Tuning a nanobody against a Bacillota amino acid-binding protein

The surface this nanobody covers is mostly β-strand. It combines exposed hydrophobic side chains with a small serine-bearing loop and a scattering of charged groups, and belongs to an amino acid-binding protein from Bacillota, possibly just one domain of it.

Target sequence: MMKQLSVFAENKKGAINDITKELADANINLYALLTNDSSAFAIVRMIVSDTEKAQEILKKQYLTHLDSVLAVRVSNEVGSLNRLLEDVKECNINIDYLYTTFGWDTPQPIMLIHCEEEEELEISLKNKGYDLM

Starting nanobody: QVQLQESGGGLVQAGDSLRLSCAASGRSISNDIMGWFRQAPGKEREFVAASYDDEYVADSVKGRFTISRNNAKNTVYLQMNSLKPEDTAVYYCVAVDVFLPRLGSPDGKQDYWGQGTQVTVSS

Here is the predicted structure of the unmutated complex.
Amino acid sequence: MMKQLSVFAENKKGAINDITKELADANINLYALLTNDSSAFAIVRMIVSDTEKAQEILKKQYLTHLDSVLAVRVSNEVGSLNRLLEDVKECNINIDYLYTTFGWDTPQPIMLIHCEEEEELEISLKNKGYDLM
Amino acid sequence: QVQLQESGGGLVQAGDSLRLSCAASGRSISNDIMGWFRQAPGKEREFVAASYDDEYVADSVKGRFTISRNNAKNTVYLQMNSLKPEDTAVYYCVAVDVFLPRLGSPDGKQDYWGQGTQVTVSS
């Protein structure tokens, strides 16, 4: 399980620039990013080098939320994501969302998965031999 | 069908207090960011307050307005104290699913907005 920081900023031009500048000024590295917009908010989900410090800084200006996500290293081969998703389907677990990054320490793809049954899915994927972070 | 219904607006004098309510139906607000926005005539809609794990209010109303929620009643509130004529606006409630985007959800992203309630503050 990895910690994910979600930031909810008023949906105005430059919101992402402002958030990333705050992190850069605090010497916090950004490892993975997923952004979405609603009509009310820009929703920015991040994996960072220091999650608690990032939250303490950003919560002064934004709503924030800490959550956990599964981080699964997969081989960089054709079909690796599909095989992972088939194994998740066998667990009968619905994925809320997923996103990817490349490892900041290795060249392997990392799949970041959010679902309600994260602990159950983590155990199942470990039993199937996946490399979980 | 998700619906948000604001209430509690009206005409008041400067210095008065009002409490706005927003009752949600059709979904639980437990995992939603609940927010208040306002729009004065001829101006763009502006952020007022939002609630999720914490509460956050715009600088222009800090110290005067408080947002709160009751998840069991599926309702969010805006307590407005020390009202000023510049607070005159239509106030809108919004609900945003904190887990957007969702795979398998119809058409993805949904903010749910109320119809608004008028607050008028006279001198």

All structures and binding outcomes here are computed, and none has been tested experimentally. Residues are numbered sequentially along each chain, rather than by an antibody scheme. Mutations are always in the binder, and each round is compared with the reference, the best design so far, which is initially the starting nanobody.

Problem 1. Assume Tyr56Thr in CDR2 and Asp111Asn in CDR3 are introduced. Is binding predicted to drop?

Solution. Yes, it is predicted to drop. Tyr56 rests against target Gln61 and Leu63 and hydrogen-bonds to the Gln61 backbone, whereas the short threonine only grazes Leu63. Asn111 still hydrogen-bonds to target Ser38 and Ser39, but loses the aspartate's bonds to the backbone of target Ser39 and Ala40. Backbone NH groups suit a carboxylate, so either the lost charge or the lost reach could be responsible.

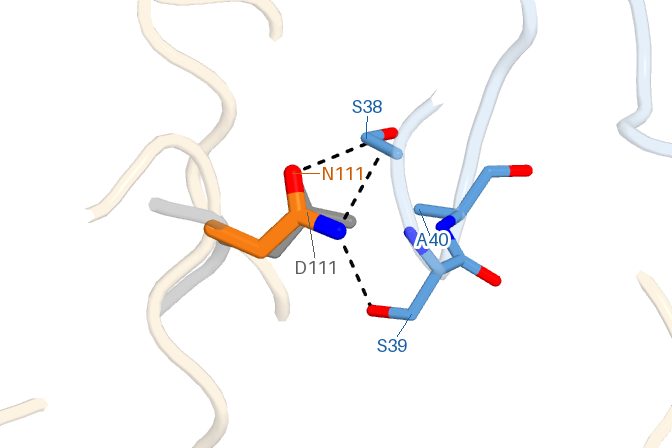
Asp111Asn beside target Ser38, Ser39 and Ala40, with the old side chain gray, the new one orange and target residues blue. The close-ups each come from a single predicted structure, whose polar contacts are dashed; only those that persist from model to model count as bonds in the text.

Problem 2. Describe how a variant with Asp54Ala in CDR2 and Phe99Leu in CDR3 is expected to bind, compared with the reference.

Solution. It is predicted to bind about as well, and the reference stands. Position 54 hardly reaches target Leu63 with either side chain. Leucine at 99 gives up the phenylalanine's packing against target His114 for glancing contacts, which suggests that the ring contributes little.

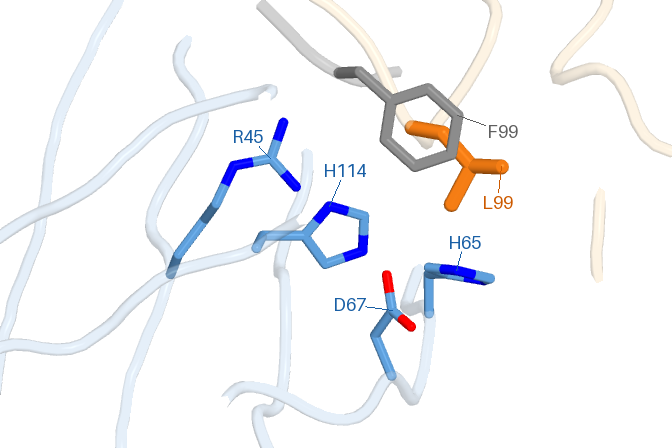
Phe99Leu with target Arg45, His65, Asp67 and His114.

Problem 3. Suppose we introduce Leu100Arg and Asp111Glu, both in CDR3. What happens to predicted binding?

Solution. Predicted binding stays put, and neither mutation is kept. Glu111 reproduces the aspartate's hydrogen bonds to the target's Ser38 to Ala40 loop, so there seems to be room for a longer acid. Arg100 loses the backbone hydrogen bond that Leu100 makes to target Arg45 and only brushes target Asp96, without forming a salt bridge.

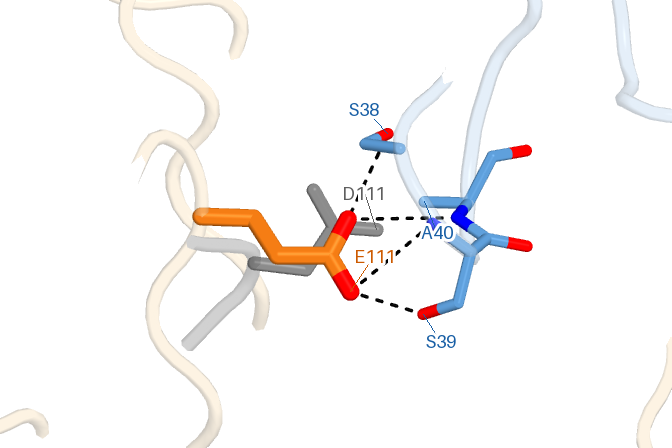
Asp111Glu with target Ser38, Ser39 and Ala40.

Problem 4. Is a variant with Phe99Arg and Leu103Pro, both in CDR3, worth pursuing for binding?

Solution. Yes, it is predicted to bind better and becomes the reference. Arg99 trades the contact with target His114 for packing against target Asp96 and a salt bridge to target Glu116. Proline has no backbone NH to donate, and Pro103 loses the leucine's backbone bond to target Asp96 along with most of its contact with target Ile95. Placing a positive charge among acids is the likelier source of the gain, though proline may also stiffen the loop.

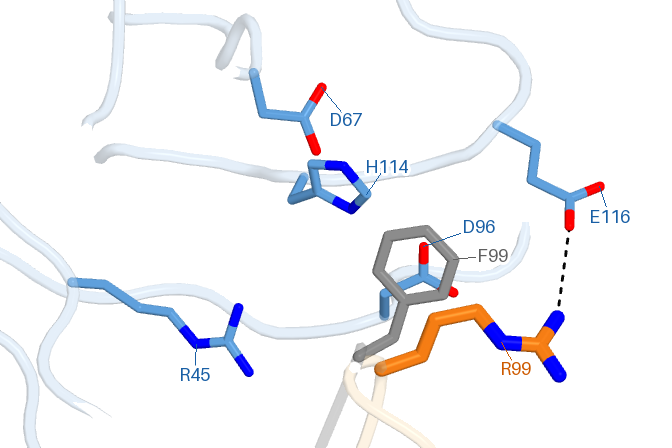
Phe99Arg with target Arg45, Asp67, Asp96, His114 and Glu116.

Problem 5. Does a variant with Ser51Thr and Tyr52Arg, both in CDR2, bind more tightly or more loosely than the reference in the model?

Solution. More loosely, the model predicts, so it is set aside. Tyr52 lies across target Phe8, Leu63 and His65. Arginine hydrogen-bonds to that histidine and packs against it but leaves the hydrophobic pair, probably a poor trade. Thr51 adds only a faint touch on target Leu63.

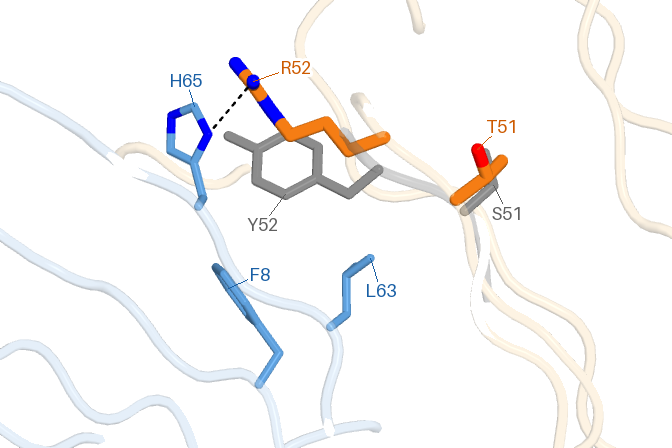
Tyr52Arg and Ser51Thr with target Phe8, Leu63 and His65.

Problem 6. If the reference acquires Ala50Leu in CDR2 and Leu100Ser in CDR3, which way is binding expected to move?

Solution. Downward, by prediction, and the reference is unchanged. Leu50 presses on target Phe41 and Leu63, which alanine only skims, but binder framework residue Phe47 loses its own contact with that phenylalanine. Ser100 swaps light contacts with target Asn36 and Arg45 for one with target Tyr97, and binder Asp111 loses its bond to target Ser38. Crowding at 50 or lost bulk at 100 could each explain the drop.

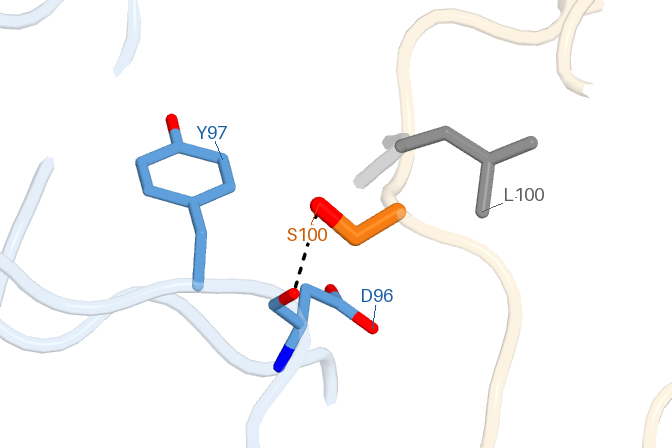
Leu100Ser with target Asp96 and Tyr97.

Problem 7. Assume Asp53Tyr and Asp54Val in CDR2 and Pro101Tyr in CDR3 are introduced. Is binding predicted to drop?

Solution. Yes, it is predicted to drop sharply, and all are discarded. Tyr53 touches target His65 without the aspartate's hydrogen bond, while position 54 remains peripheral. Pro101 sits against target Asn36, but tyrosine meets target Tyr97 instead, and binder framework residue Phe37 parts from target Phe41. Removing the proline may reshape CDR3, although this round cannot single out a cause.

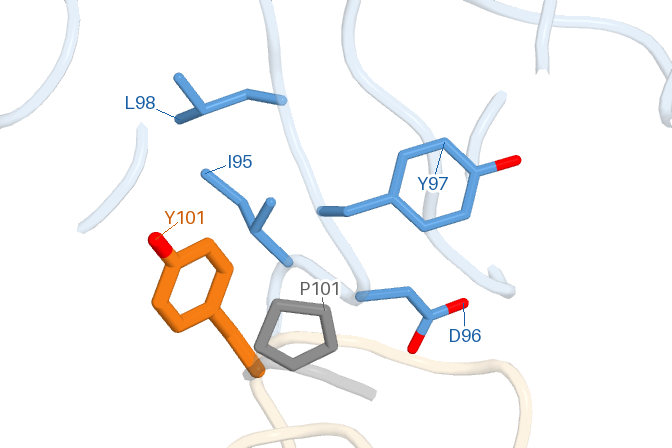
Pro101Tyr with target Ile95, Asp96, Tyr97 and Leu98, the old binder laid onto the new pose.

Problem 8. Describe the expected binding of a variant with Tyr52Val in CDR2 plus Val94Phe and Arg102Ser in CDR3.

Solution. It is predicted to bind far more weakly than the reference, which stays. Val52 keeps target Leu63 and His65 but falls short of target Phe8. Ser102 abandons the arginine's salt bridge to target Asp96. Phe94 extends beyond target Ala40 to Phe41, yet binder Phe37 loses that ring and binder Asp111 loses its bond to the Ala40 backbone, hinting that the larger side chain pushes its neighbours away.

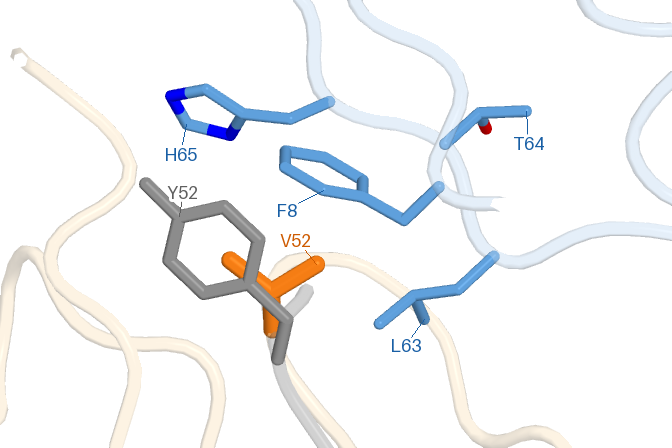
Tyr52Val with target Phe8, Leu63, Thr64 and His65.

Problem 9. Suppose we introduce Ile33Val in CDR1 and Asp53Glu in CDR2. What happens to predicted binding?

Solution. Predicted binding holds roughly level, so the reference remains. Val33 covers target Phe8 and Phe41 as isoleucine does, and also meets target Leu63. Glu53 preserves the hydrogen bond to target His65, with less packing. Both mutations conserve the original chemistry, which may be why they are tolerated even though binder Tyr52 slips off target Phe8 and Leu63.

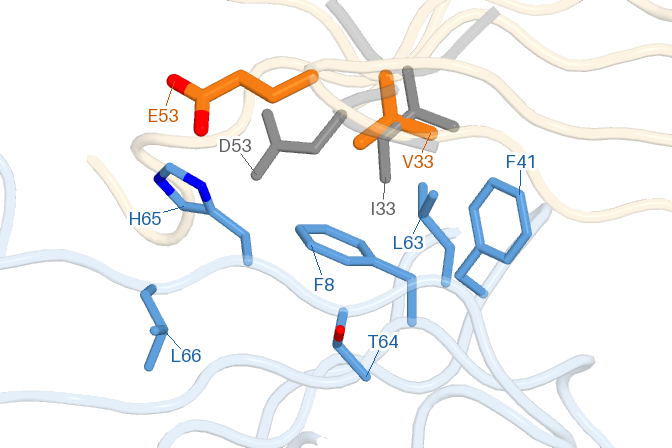
Ile33Val and Asp53Glu with target Phe8, Phe41, Leu63, Thr64, His65 and Leu66.

Problem 10. Is a variant with Tyr56Met in CDR2 and Leu100Phe in CDR3 worth pursuing for binding?

Solution. Yes, its predicted binding is better, and it takes over as the reference. Flexible Met56 lies along target Gln61, Tyr62 and Leu63 without the tyrosine's hydrogen bond, so nonpolar contact may be what counts here. Phe100 restores the backbone bond to target Arg45, which Leu100 no longer makes in the outgoing reference. Either could drive the gain, which comes despite losing the salt bridge from binder Arg102 to target Asp96.

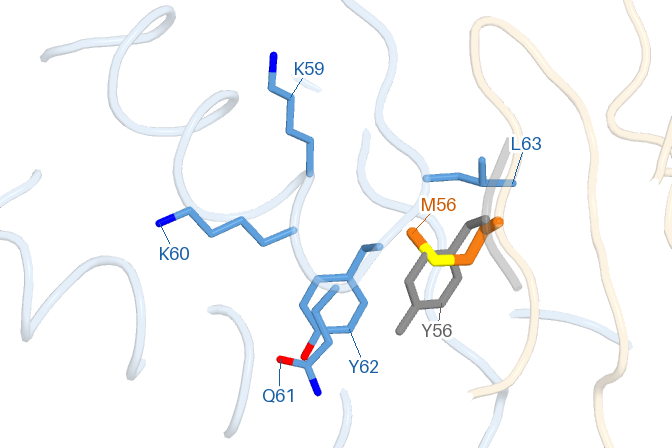
Tyr56Met with target Lys59, Lys60, Gln61, Tyr62 and Leu63.

Problem 11. With Met56Ile in CDR2 plus Ser105Val and Asp111Glu in CDR3, is the modelled binding tighter or looser?

Solution. Tighter, according to the model, and all three mutations carry forward. Ile56 holds target Gln61 and Leu63 but releases Tyr62. Glu111 again matches the aspartate's bonds, and position 105 has no lasting target contact before or after. These contacts do not explain the gain. New packing elsewhere may contribute, as binder Phe100 settles against target Ser38 and Ile43, and binder Ala50 against target Phe41.

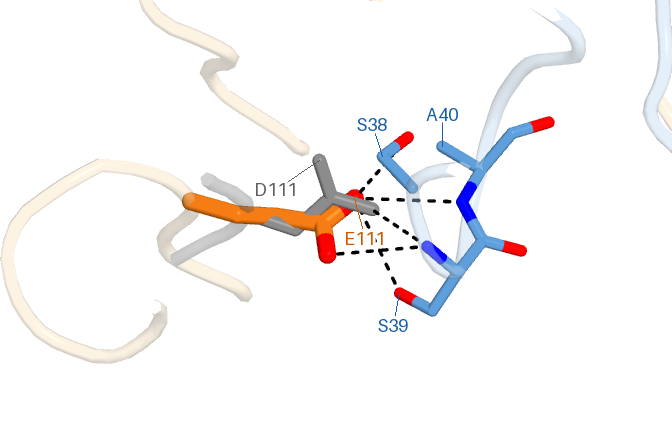
Asp111Glu with target Ser38, Ser39 and Ala40.

Problem 12. If the reference acquires Ile33Val in CDR1 plus Val98Asn and Lys109Glu in CDR3, which way is binding expected to move?

Solution. Upward, by prediction, making this the new reference. Val33 keeps target Phe8 and Phe41 but drops target Leu63, which binder Ala50 now contacts, and binder Tyr52 regains target Phe8. Asn98 makes the same backbone bond to target Arg45 as valine, and neither residue at 109 engages the target steadily. The contacts offer no clear reason for the improvement.

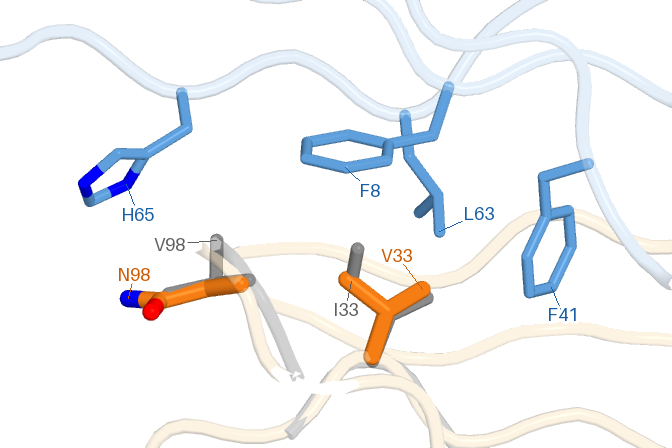
Ile33Val and Val98Asn with target Phe8, Phe41, Leu63 and His65.

Problem 13. Assume Tyr52Phe in CDR2 plus Arg99Tyr and Phe100Pro in CDR3 are introduced. Is binding predicted to drop?

Solution. Yes, a drop is predicted, and the reference holds. Phe52 retains target Phe8 and His65 but not Leu63. Arg99 by now forms salt bridges with target Asp96 and Glu116, which neutral tyrosine forfeits to lie against target Tyr97 and His114. Pro100 also turns to target Tyr97, giving up target Ser38, Ile43 and the backbone bond to Arg45. The CDR3 losses look the more serious.

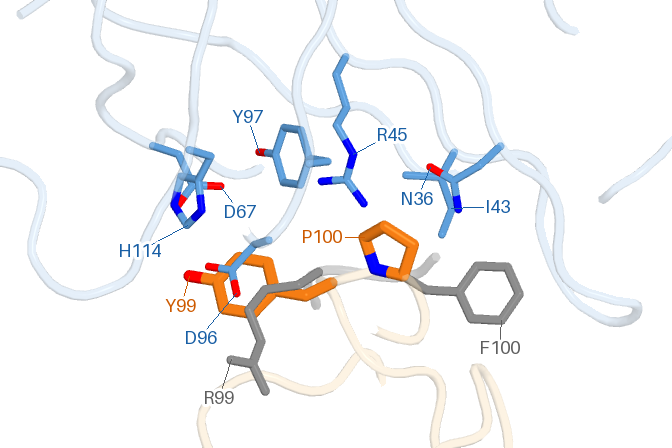
Arg99Tyr and Phe100Pro with target Asn36, Ile43, Arg45, Asp67, Asp96, Tyr97 and His114.

Problem 14. Describe the expected binding of a variant with Tyr52Glu in CDR2 and Pro101Ala in CDR3.

Solution. It is predicted to bind much more weakly than the reference and is dropped. Glu52 hydrogen-bonds to target His65 and keeps Leu63 but leaves Phe8, while binder Asp53 loses the histidine altogether. The adjacent acids may compete, and a charge probably suits this hydrophobic patch poorly. Ala101 still touches target Asn36, though it may loosen the loop.

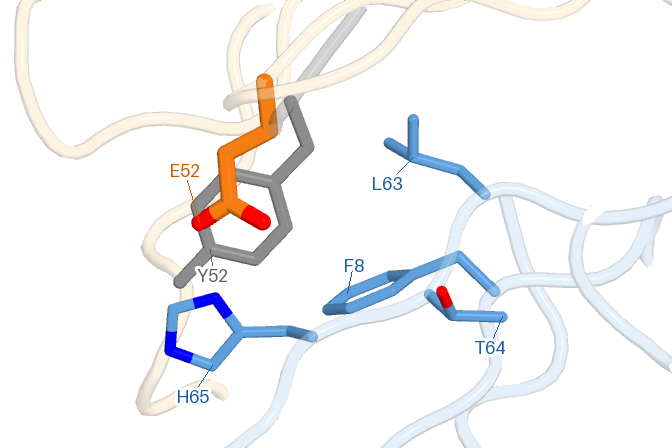
Tyr52Glu with target Phe8, Leu63, Thr64 and His65.

Problem 15. Suppose we introduce only Arg99Tyr and Phe100Pro in CDR3. What happens to predicted binding?

Solution. Predicted binding decreases, so the reference stays. Tyr99 hydrogen-bonds to target Asp67 and packs against His114, but the salt bridges are gone. Pro100 again trades its predecessor's contacts for target Tyr97, and binder Pro101 leaves target Asn36. This pair thus lowers predicted binding without Tyr52Phe, although the share of each mutation is unresolved.

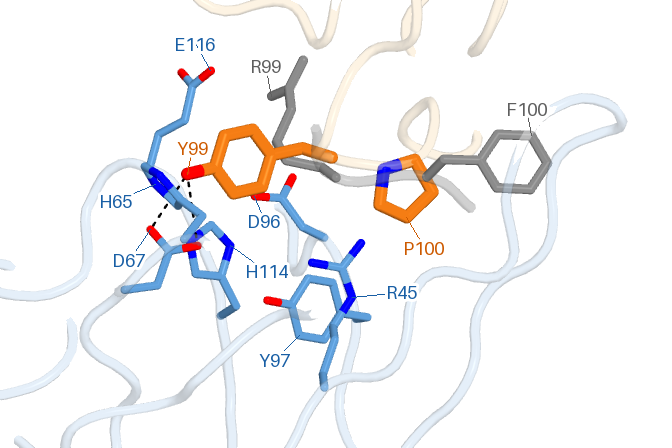
Arg99Tyr and Phe100Pro with target Arg45, His65, Asp67, Asp96, Tyr97, His114 and Glu116.

The best design overall comes from round 12. It carries Ile33Val, Tyr56Ile, Val98Asn, Phe99Arg, Leu100Phe, Leu103Pro, Ser105Val, Lys109Glu and Asp111Glu, and is predicted to bind far better than the start, with a confidently modelled interface.

Final nanobody: QVQLQESGGGLVQAGDSLRLSCAASGRSISNDVMGWFRQAPGKEREFVAASYDDEIVADSVKGRFTISRNNAKNTVYLQMNSLKPEDTAVYYCVAVDNRFPRPGVPDGEQEYWGQGTQVTVSS

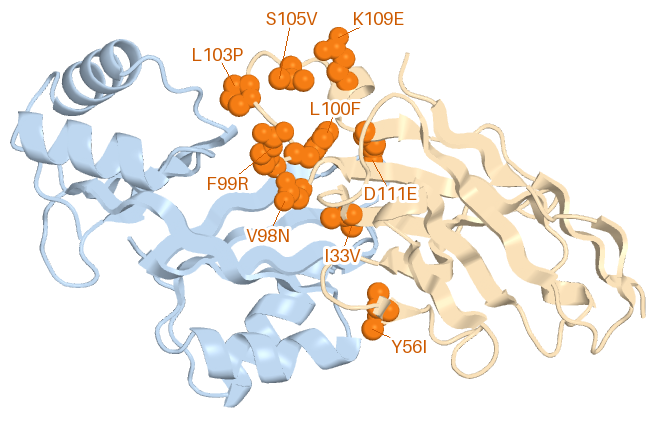
The whole final complex, with the target pale blue, the binder pale orange and side chains that differ from the start as orange spheres.

Since mutations come in groups, the lessons are inferences. The predictions favor nonpolar cover for target Phe8, Phe41 and Leu63: valine or isoleucine at binder position 33, tyrosine at 52 and isoleucine or methionine at 56, supported by framework Phe37 and compact residues at 50 and 94. They favor an acid at binder 53 for target His65, and another at 111 for the target's Ser38 to Ala40 loop, alongside framework Trp113. In the binder's CDR3, they favor Arg99 facing target Asp96 and Glu116, Phe100 against target Ile43, Pro101 and Arg102 left in place, and backbone bonds from 98 and 100 to target Arg45.

By the same predictions, the things to avoid in the binder are small or charged residues at 52, threonine at 56, extra bulk at 50 or 94, loss of the charge at 111, replacement of Pro101, and tyrosine with proline at 99 and 100.